Interviewer: The target is an SRPBCC domain-containing protein from Mucilaginibacter: MESLTFNIDINASPQKVWDVLFTDANYPKWTTVFCEGSHAVTDWKEGSKALFLDHKSSGMVGLIDKVIPNEFLAIKGIGEIVKGVENYDSSGAKVCRGSLEEYTLKNNNGKTLLTIQLSGGNFPKDIIEFFKDVWPKALDIVKTIAEAE

The starting design is a 92-residue minibinder: MKEELEELKKRIRALLKKIKKSDDGKINEEDLKELKKYQRMLYAFGGDKDFVDDLIEDIIEFAKNNNEESSEEKFYRIIFKLEFLIEAILKQ

Predicted starting complex, target first:
């Protein structure tokens, strides 16, 4: 797919924004706009597998491709999971395989510029339009949580 | 095959819109028969059995739990799965 970029300014430190994005306590809160029961099963460490799941244990299998704490995290799409069964060479896996989801947190005088870049994969147009519609909503939730005391 | 898949996709989307307009809280017998026909057609086009079944289950659940506050989001998410499945079939 051609690259999609989303930006949001958050009045909170990069460390606080990172903790909202990549902890079990907060990840479901901001990702619920993508699917019912949205959650991740991963340790968020570079080189680790990640499962990104809905309430039926279906979704995407990813690789945590690169981690620079509080600055950058990349997720590479490597497969699909359907009701708990992982597939890496199925036709569904081929749609998401090679996708890249990149999180960049830049410190701006103690505040954060969060940038999301989506690229790669073989997603159809209607899925790309879904991303364009929903990612801004997800980022507004990240901002709300990060800015709360 | 692409043209036939697009027609099938349109028929499934039309059935979903019909179900969404019904405040009945259950899928009627005629629509269920039609949905089961579409399920078999998706298998015939090479759709992964587990994925097809997951999609069909979501549609049936949507029909049974068609409350107004969540129905738009559930409809949108089912459309997402349908579009993903069609693309997966085309990538075979």
């Amino acid at each position: 797919m051609e690259s999609l970029t989303f930006n949001i300014d958050i009045n909170a430190s990069p460390q606080k924004v990172w903790d909202v994005l990549f902890t079990d306590a907060n990840y479901p809160k901001w990702t619920t706009v993508f699917c019912e029961g949205s959650h991740a099963v991963t340790d968020w460490k570079e080189g680790s597998k990640a499962l990104f799941l809905d309430h039926k244990s279906s979704g995407m299998v990813g690789l945590i491709d690169k981690v620079i704490p509080n600055e950058f995290l990349a997720i590479k799409g490597i497969g699909e999971i359907v009701k708990g069964v992982e597939n890496y060479d199925s036709s569904g896996a081929k749609v998401c395989r090679g996708s890249l989801e990149e999180y960049t947190l830049k410190n701006n005088n103690g505040k954060t510029l969060l940038t999301i870049q989506l690229s790669g994969g073989n997603f159809p147009k209607d899925i790309i339009e879904f991303f364009k519609d929903v990612w801004p909503k997800a980022l507004d939730i990240v901002k709300t949580i990060a800015e709360a005391e | 095959m692409k043209e036939e898949l697009e027609e099938l996709k349109k028929r499934i989307r039309a059935l979903l819109k019909k179900i969404k307009k019904s405040d009945d809280g259950k899928i009627n017998e005629e629509d269920l028969k039609e949905l089961k026909k579409y399920q078999r057609m998706l298998y015939a086009f090479g759709g992964d059995k587990d994925f097809v079944d997951d999609l069909i289950e979501d549609i049936i659940e949507f029909a049974k739990n068609n409350n107004e506050e969540s129905s738009e989001e559930k409809f949108y998410r089912i459309i997402f799965k349908l579009e993903f499945l069609i693309e997966a079939i085309l990538k075979q």

Where do they meet?

Designer: The binder's fourth helix lies across the target's Val95, Pro124, Ile127 and Phe130, with Asp126 alongside. Its third helix faces the target's Lys56 and Lys83. All structures here are modelled, so every binding effect is a prediction, not a measurement.

Interviewer: The binder's Phe84 rests against the target's Gly92, Val95 and Ile127. Does p.Phe84Leu bind more tightly than the starting design?

Designer: Less tightly, the prediction says, with no reliable pose. Leucine is hydrophobic too, but probably cannot cover what the ring does.

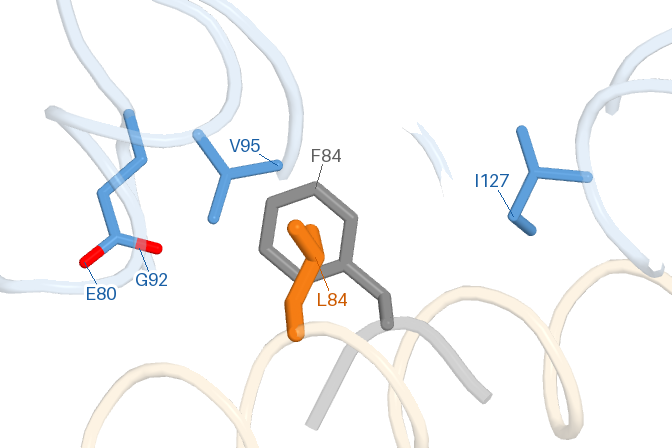
p.Phe84Leu near Gly92, Val95 and Ile127, with the old side chain gray, the new one orange and target residues blue. These views use one predicted model apiece and draw its polar contacts as dashes; the text counts only contacts that most of the models share.

Interviewer: The binder's Glu87 touches the target's Val95 and Pro124. How would you characterise p.Glu87Leu?

Designer: Unfavourable in the model, and the placement is uncertain. A branched side chain may fit poorly here despite the nonpolar neighbours.

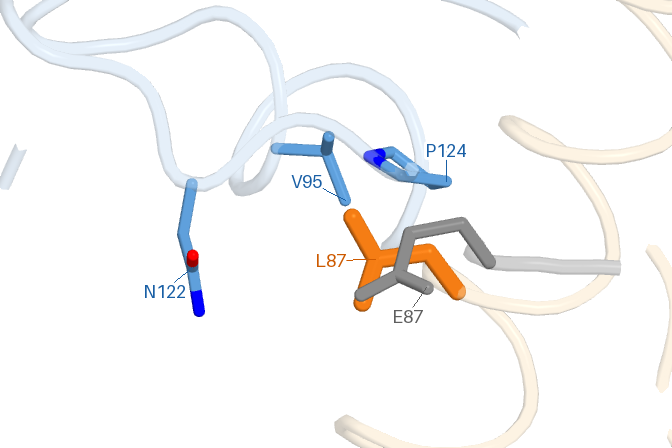
p.Glu87Leu beside target Val95, Asn122 and Pro124.

Interviewer: On helix three, Asp54 forms a salt bridge and a backbone hydrogen bond with the target's Lys56, and touches its Lys83. Does p.Asp54Gln improve binding?

Designer: No, predicted binding declines, and no convincing complex emerges. Neutral glutamine presumably gives up the attraction to Lys56.

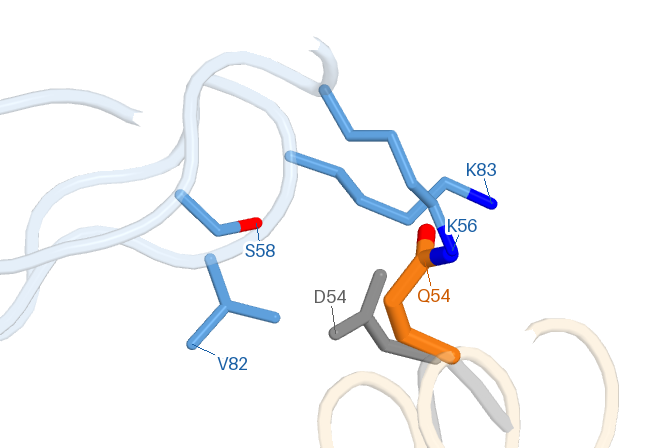
p.Asp54Gln overlaid on the earlier pose, near target Lys56 and Lys83.

Interviewer: Back to the binder's Phe84, against Gly92, Val95 and Ile127. Is p.Phe84Ser stronger or weaker?

Designer: Weaker by prediction, without a dependable pose. Small, polar serine would likely leave that patch uncovered.

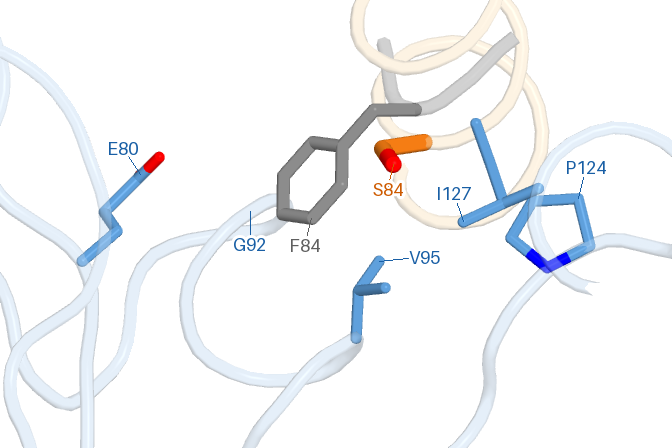
p.Phe84Ser among target Gly92, Val95 and Ile127.

Interviewer: The binder's Asp58 also pairs with the target's Lys56. How does p.Asp58Leu compare?

Designer: It probably underperforms, and its position on the target is unresolved. Leucine cannot form that salt bridge, which may explain it.

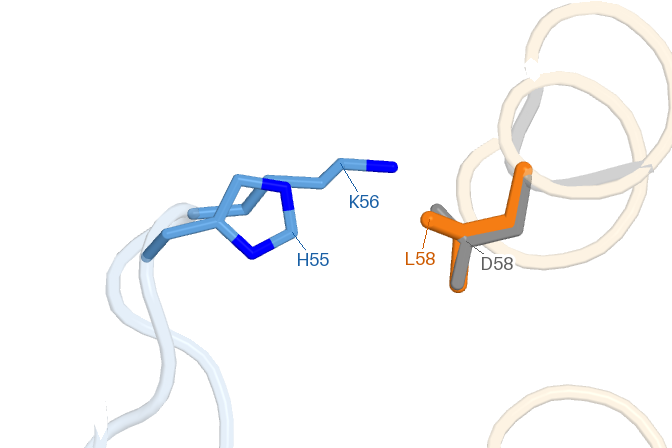
p.Asp58Leu overlaid on the earlier pose, beside target His55 and Lys56.

Interviewer: Phe80, on helix four, sits against the target's Ile127, Phe130 and Phe131. Does p.Phe80Gly favour binding?

Designer: It is predicted to disfavour it, with no trustworthy pose. Glycine removes the ring from a hydrophobic cluster and may also loosen the helix.

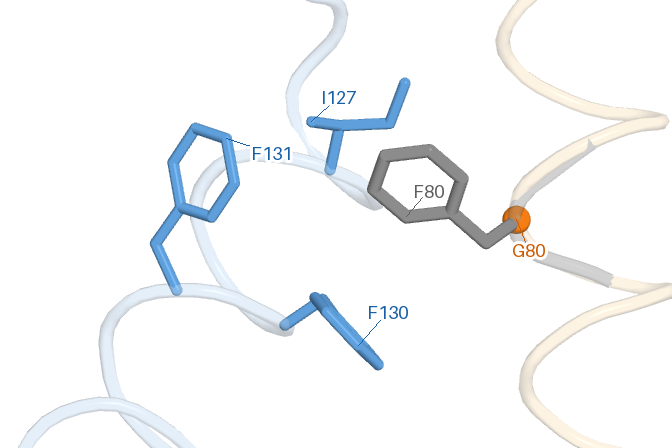
p.Phe80Gly overlaid on the earlier pose, facing target Ile127, Phe130 and Phe131.

Interviewer: The binder's Glu83 touches the target's Ile127 and Asp126, putting two negative charges together. Does p.Glu83Arg bind more tightly?

Designer: No, less tightly in the model, and the arrangement is uncertain. Reversing the charge looks attractive, but a long, charged group may sit badly against Ile127.

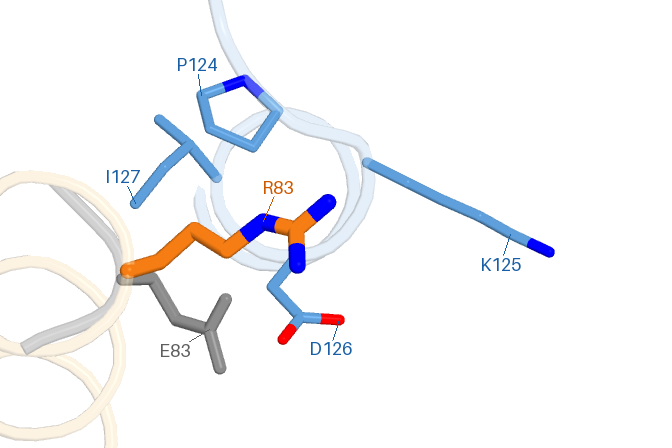
p.Glu83Arg near target Asp126 and Ile127.

Interviewer: What is the effect of p.Glu83Lys, at that same spot?

Designer: Unfavourable: predicted binding suffers, again with no settled pose. The two mutants suggest that a charge complementary to Asp126 is not enough.

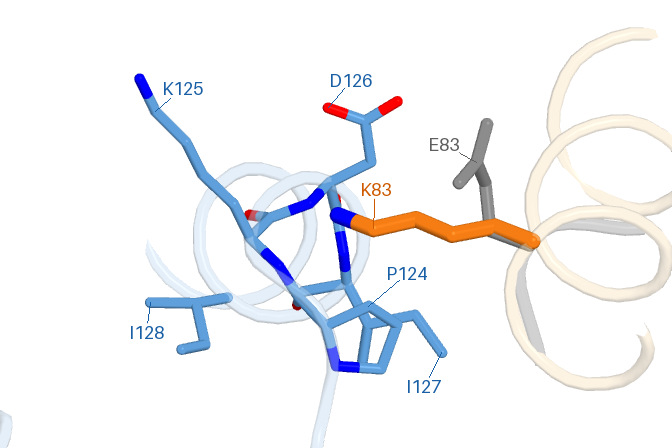
p.Glu83Lys overlaid on the earlier pose, near target Asp126 and Ile127.

Interviewer: And does p.Glu83Leu, facing the same pair, improve binding?

Designer: Yes, predicted binding improves, and this mutant becomes the working design. Leucine keeps both contacts, probably relieving the repulsion while offering Ile127 a nonpolar partner. Elsewhere, the binder's Lys9 gains a salt bridge to Asp126, and its Arg77 adds contacts with the target's Thr32 and Glu36, though its Asp54 loses the backbone hydrogen bond and the contact with Lys83.

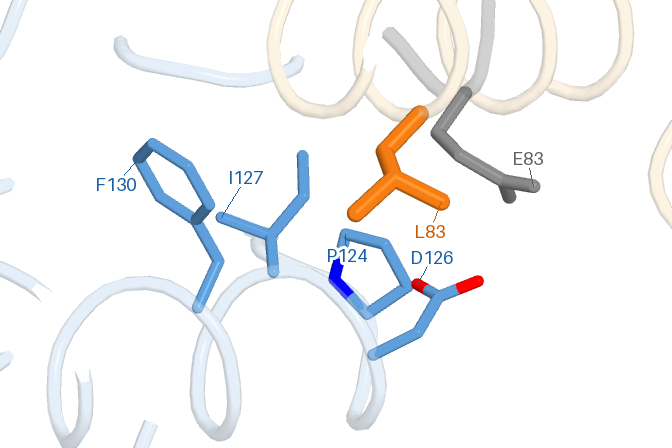
p.Glu83Leu with target Asp126, Ile127 and Phe130.

Interviewer: With Leu83 in place, Glu87 still meets the target's Val95 and Pro124. Is p.Glu87Ala stronger or weaker?

Designer: Stronger, as computed, so Ala87 joins the working design. Alanine touches both residues, and its methyl group seems sufficient without bringing a charge along. Leucine may have been too bulky, although that mutant still carried Glu83.

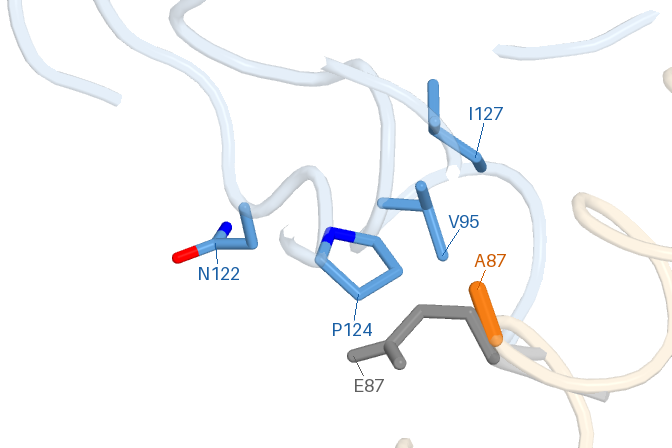
p.Glu87Ala beside target Val95 and Pro124.

Interviewer: The binder's Leu83 lies against Asp126 and Ile127. How does p.Leu83Phe compare with the working design?

Designer: It probably underperforms. The ring touches the same residues, while contacts between helix three and the target's lysines rearrange. Those shifts give no clear explanation; leucine's shape may simply fit better.

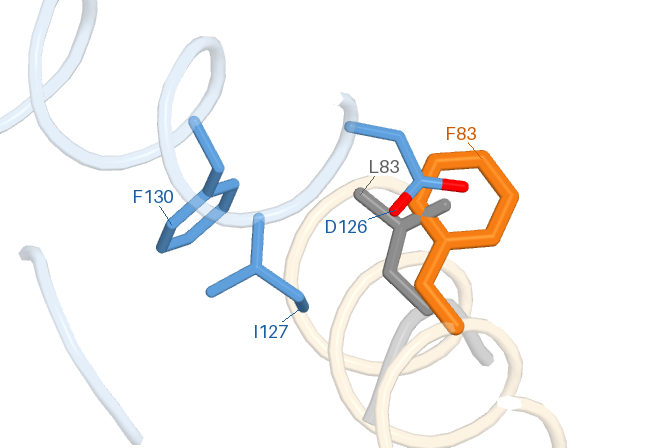
p.Leu83Phe near target Asp126, Ile127 and Phe130.

Interviewer: In the working design, the binder's Lys81 only grazes the target's Asp54. Does p.Lys81Ala favour binding?

Designer: The prediction is that it disfavours it. Alanine makes no consistent target contact. Lysine's charge may help even at a distance, since acidic residues from both chains gather nearby.

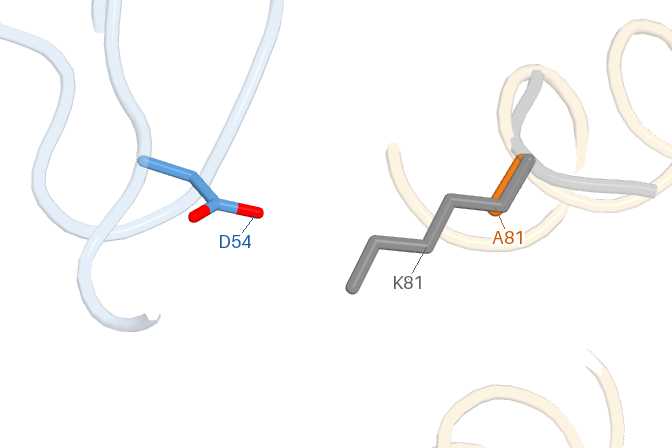
p.Lys81Ala opposite target Asp54.

Interviewer: The binder's Ala87 contacts Val95 and Pro124. Does p.Ala87Gly bind more tightly?

Designer: No, it is expected to bind less tightly. Glycine loses Val95 and just brushes Pro124, and the binder shifts on the target. The methyl group probably provides both packing and helix stability.

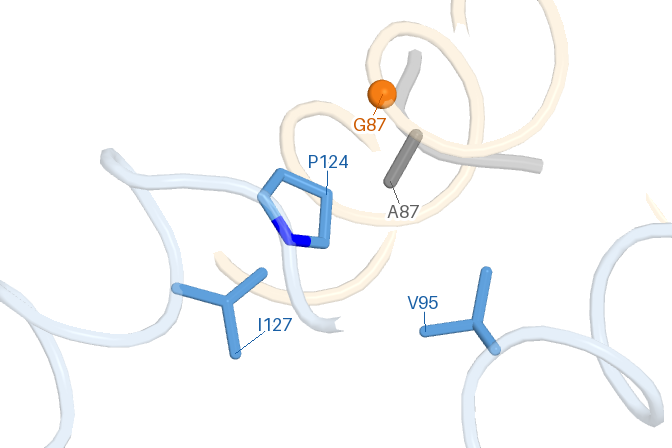
p.Ala87Gly near target Val95, Pro124 and Ile127.

Interviewer: Phe84 still covers the target's Gly92, Val95 and Ile127. How would you characterise p.Phe84His?

Designer: Strongly unfavourable in the prediction. Histidine touches Gly92 and Val95 and gains a hydrogen bond to the Gly92 backbone, but loses Ile127. That bond apparently cannot make up for a smaller, more polar ring.

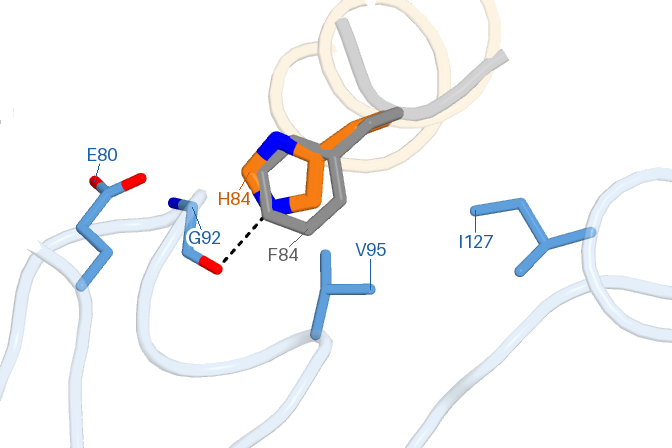
p.Phe84His among target Gly92, Val95 and Ile127.

Interviewer: Does p.Phe84Asn, on the same patch, improve on the working design?

Designer: No, predicted binding declines sharply, and no credible pose appears. Like the other replacements, asparagine lacks the broad nonpolar face this spot seems to need.

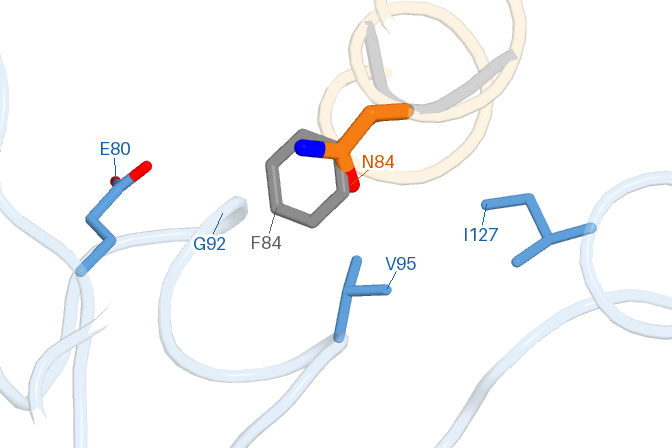
p.Phe84Asn overlaid on the earlier pose, near target Gly92, Val95 and Ile127.

Interviewer: The binder's Arg77, on helix four, hydrogen-bonds to the target's Thr32, including its backbone, and touches Cys35 and Glu36. Is p.Arg77Met stronger or weaker?

Designer: Stronger in the model, and the change is kept. Methionine gives up those hydrogen bonds but retains Cys35 and Glu36 and reaches the target's Asp54 and His55. A flexible, uncharged chain may be easier to bury here. On helix three, Phe51 regains the target's Val82 and Asp54 recovers its backbone hydrogen bond to Lys56, while Asp50 loses its salt bridge to Lys83.

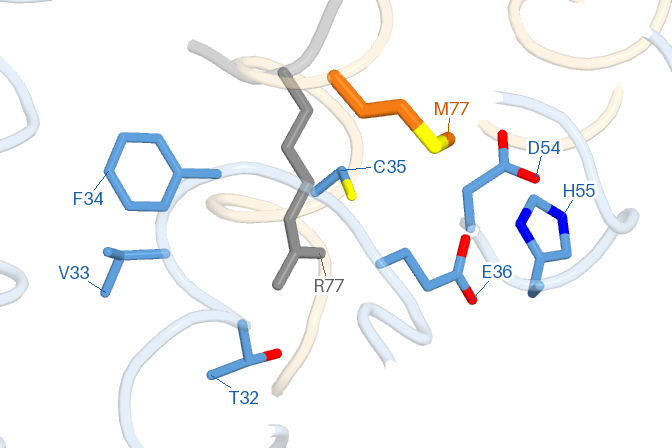
p.Arg77Met with target Thr32, Cys35, Glu36, Asp54 and His55.

Interviewer: Which design comes out best overall?

Designer: The one combining p.Glu83Leu, p.Glu87Ala and p.Arg77Met. It is predicted to bind far better than the starting design, with a confidently modelled interface. Its sequence is: MKEELEELKKRIRALLKKIKKSDDGKINEEDLKELKKYQRMLYAFGGDKDFVDDLIEDIIEFAKNNNEESSEEKFYMIIFKLLFLIAAILKQ

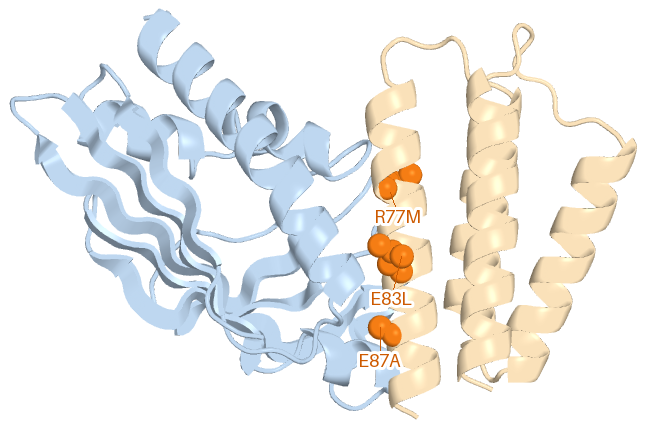
The final complex, with the target pale blue, the binder pale orange and the changed side chains as orange spheres.

Interviewer: So what does this target want from a binder?

Designer: The predictions favour a nonpolar face on helix four, with each side chain sized to its place. That means phenylalanine at 80 against the target's Phe130 and Phe131, and at 84 over Gly92, Val95 and Ile127. Position 83 prefers leucine beside Ile127, 87 alanine against Val95 and Pro124, and 77 methionine near Cys35 and His55.

Around that face, they favour keeping charge: the binder's Asp54 and Asp58 toward the target's Lys56, and its Lys81 toward the target's Asp54. They argue against smaller or polar residues at 84, either charge or a phenyl ring at 83, glycine at 80 or 87, and probably bulk at 87.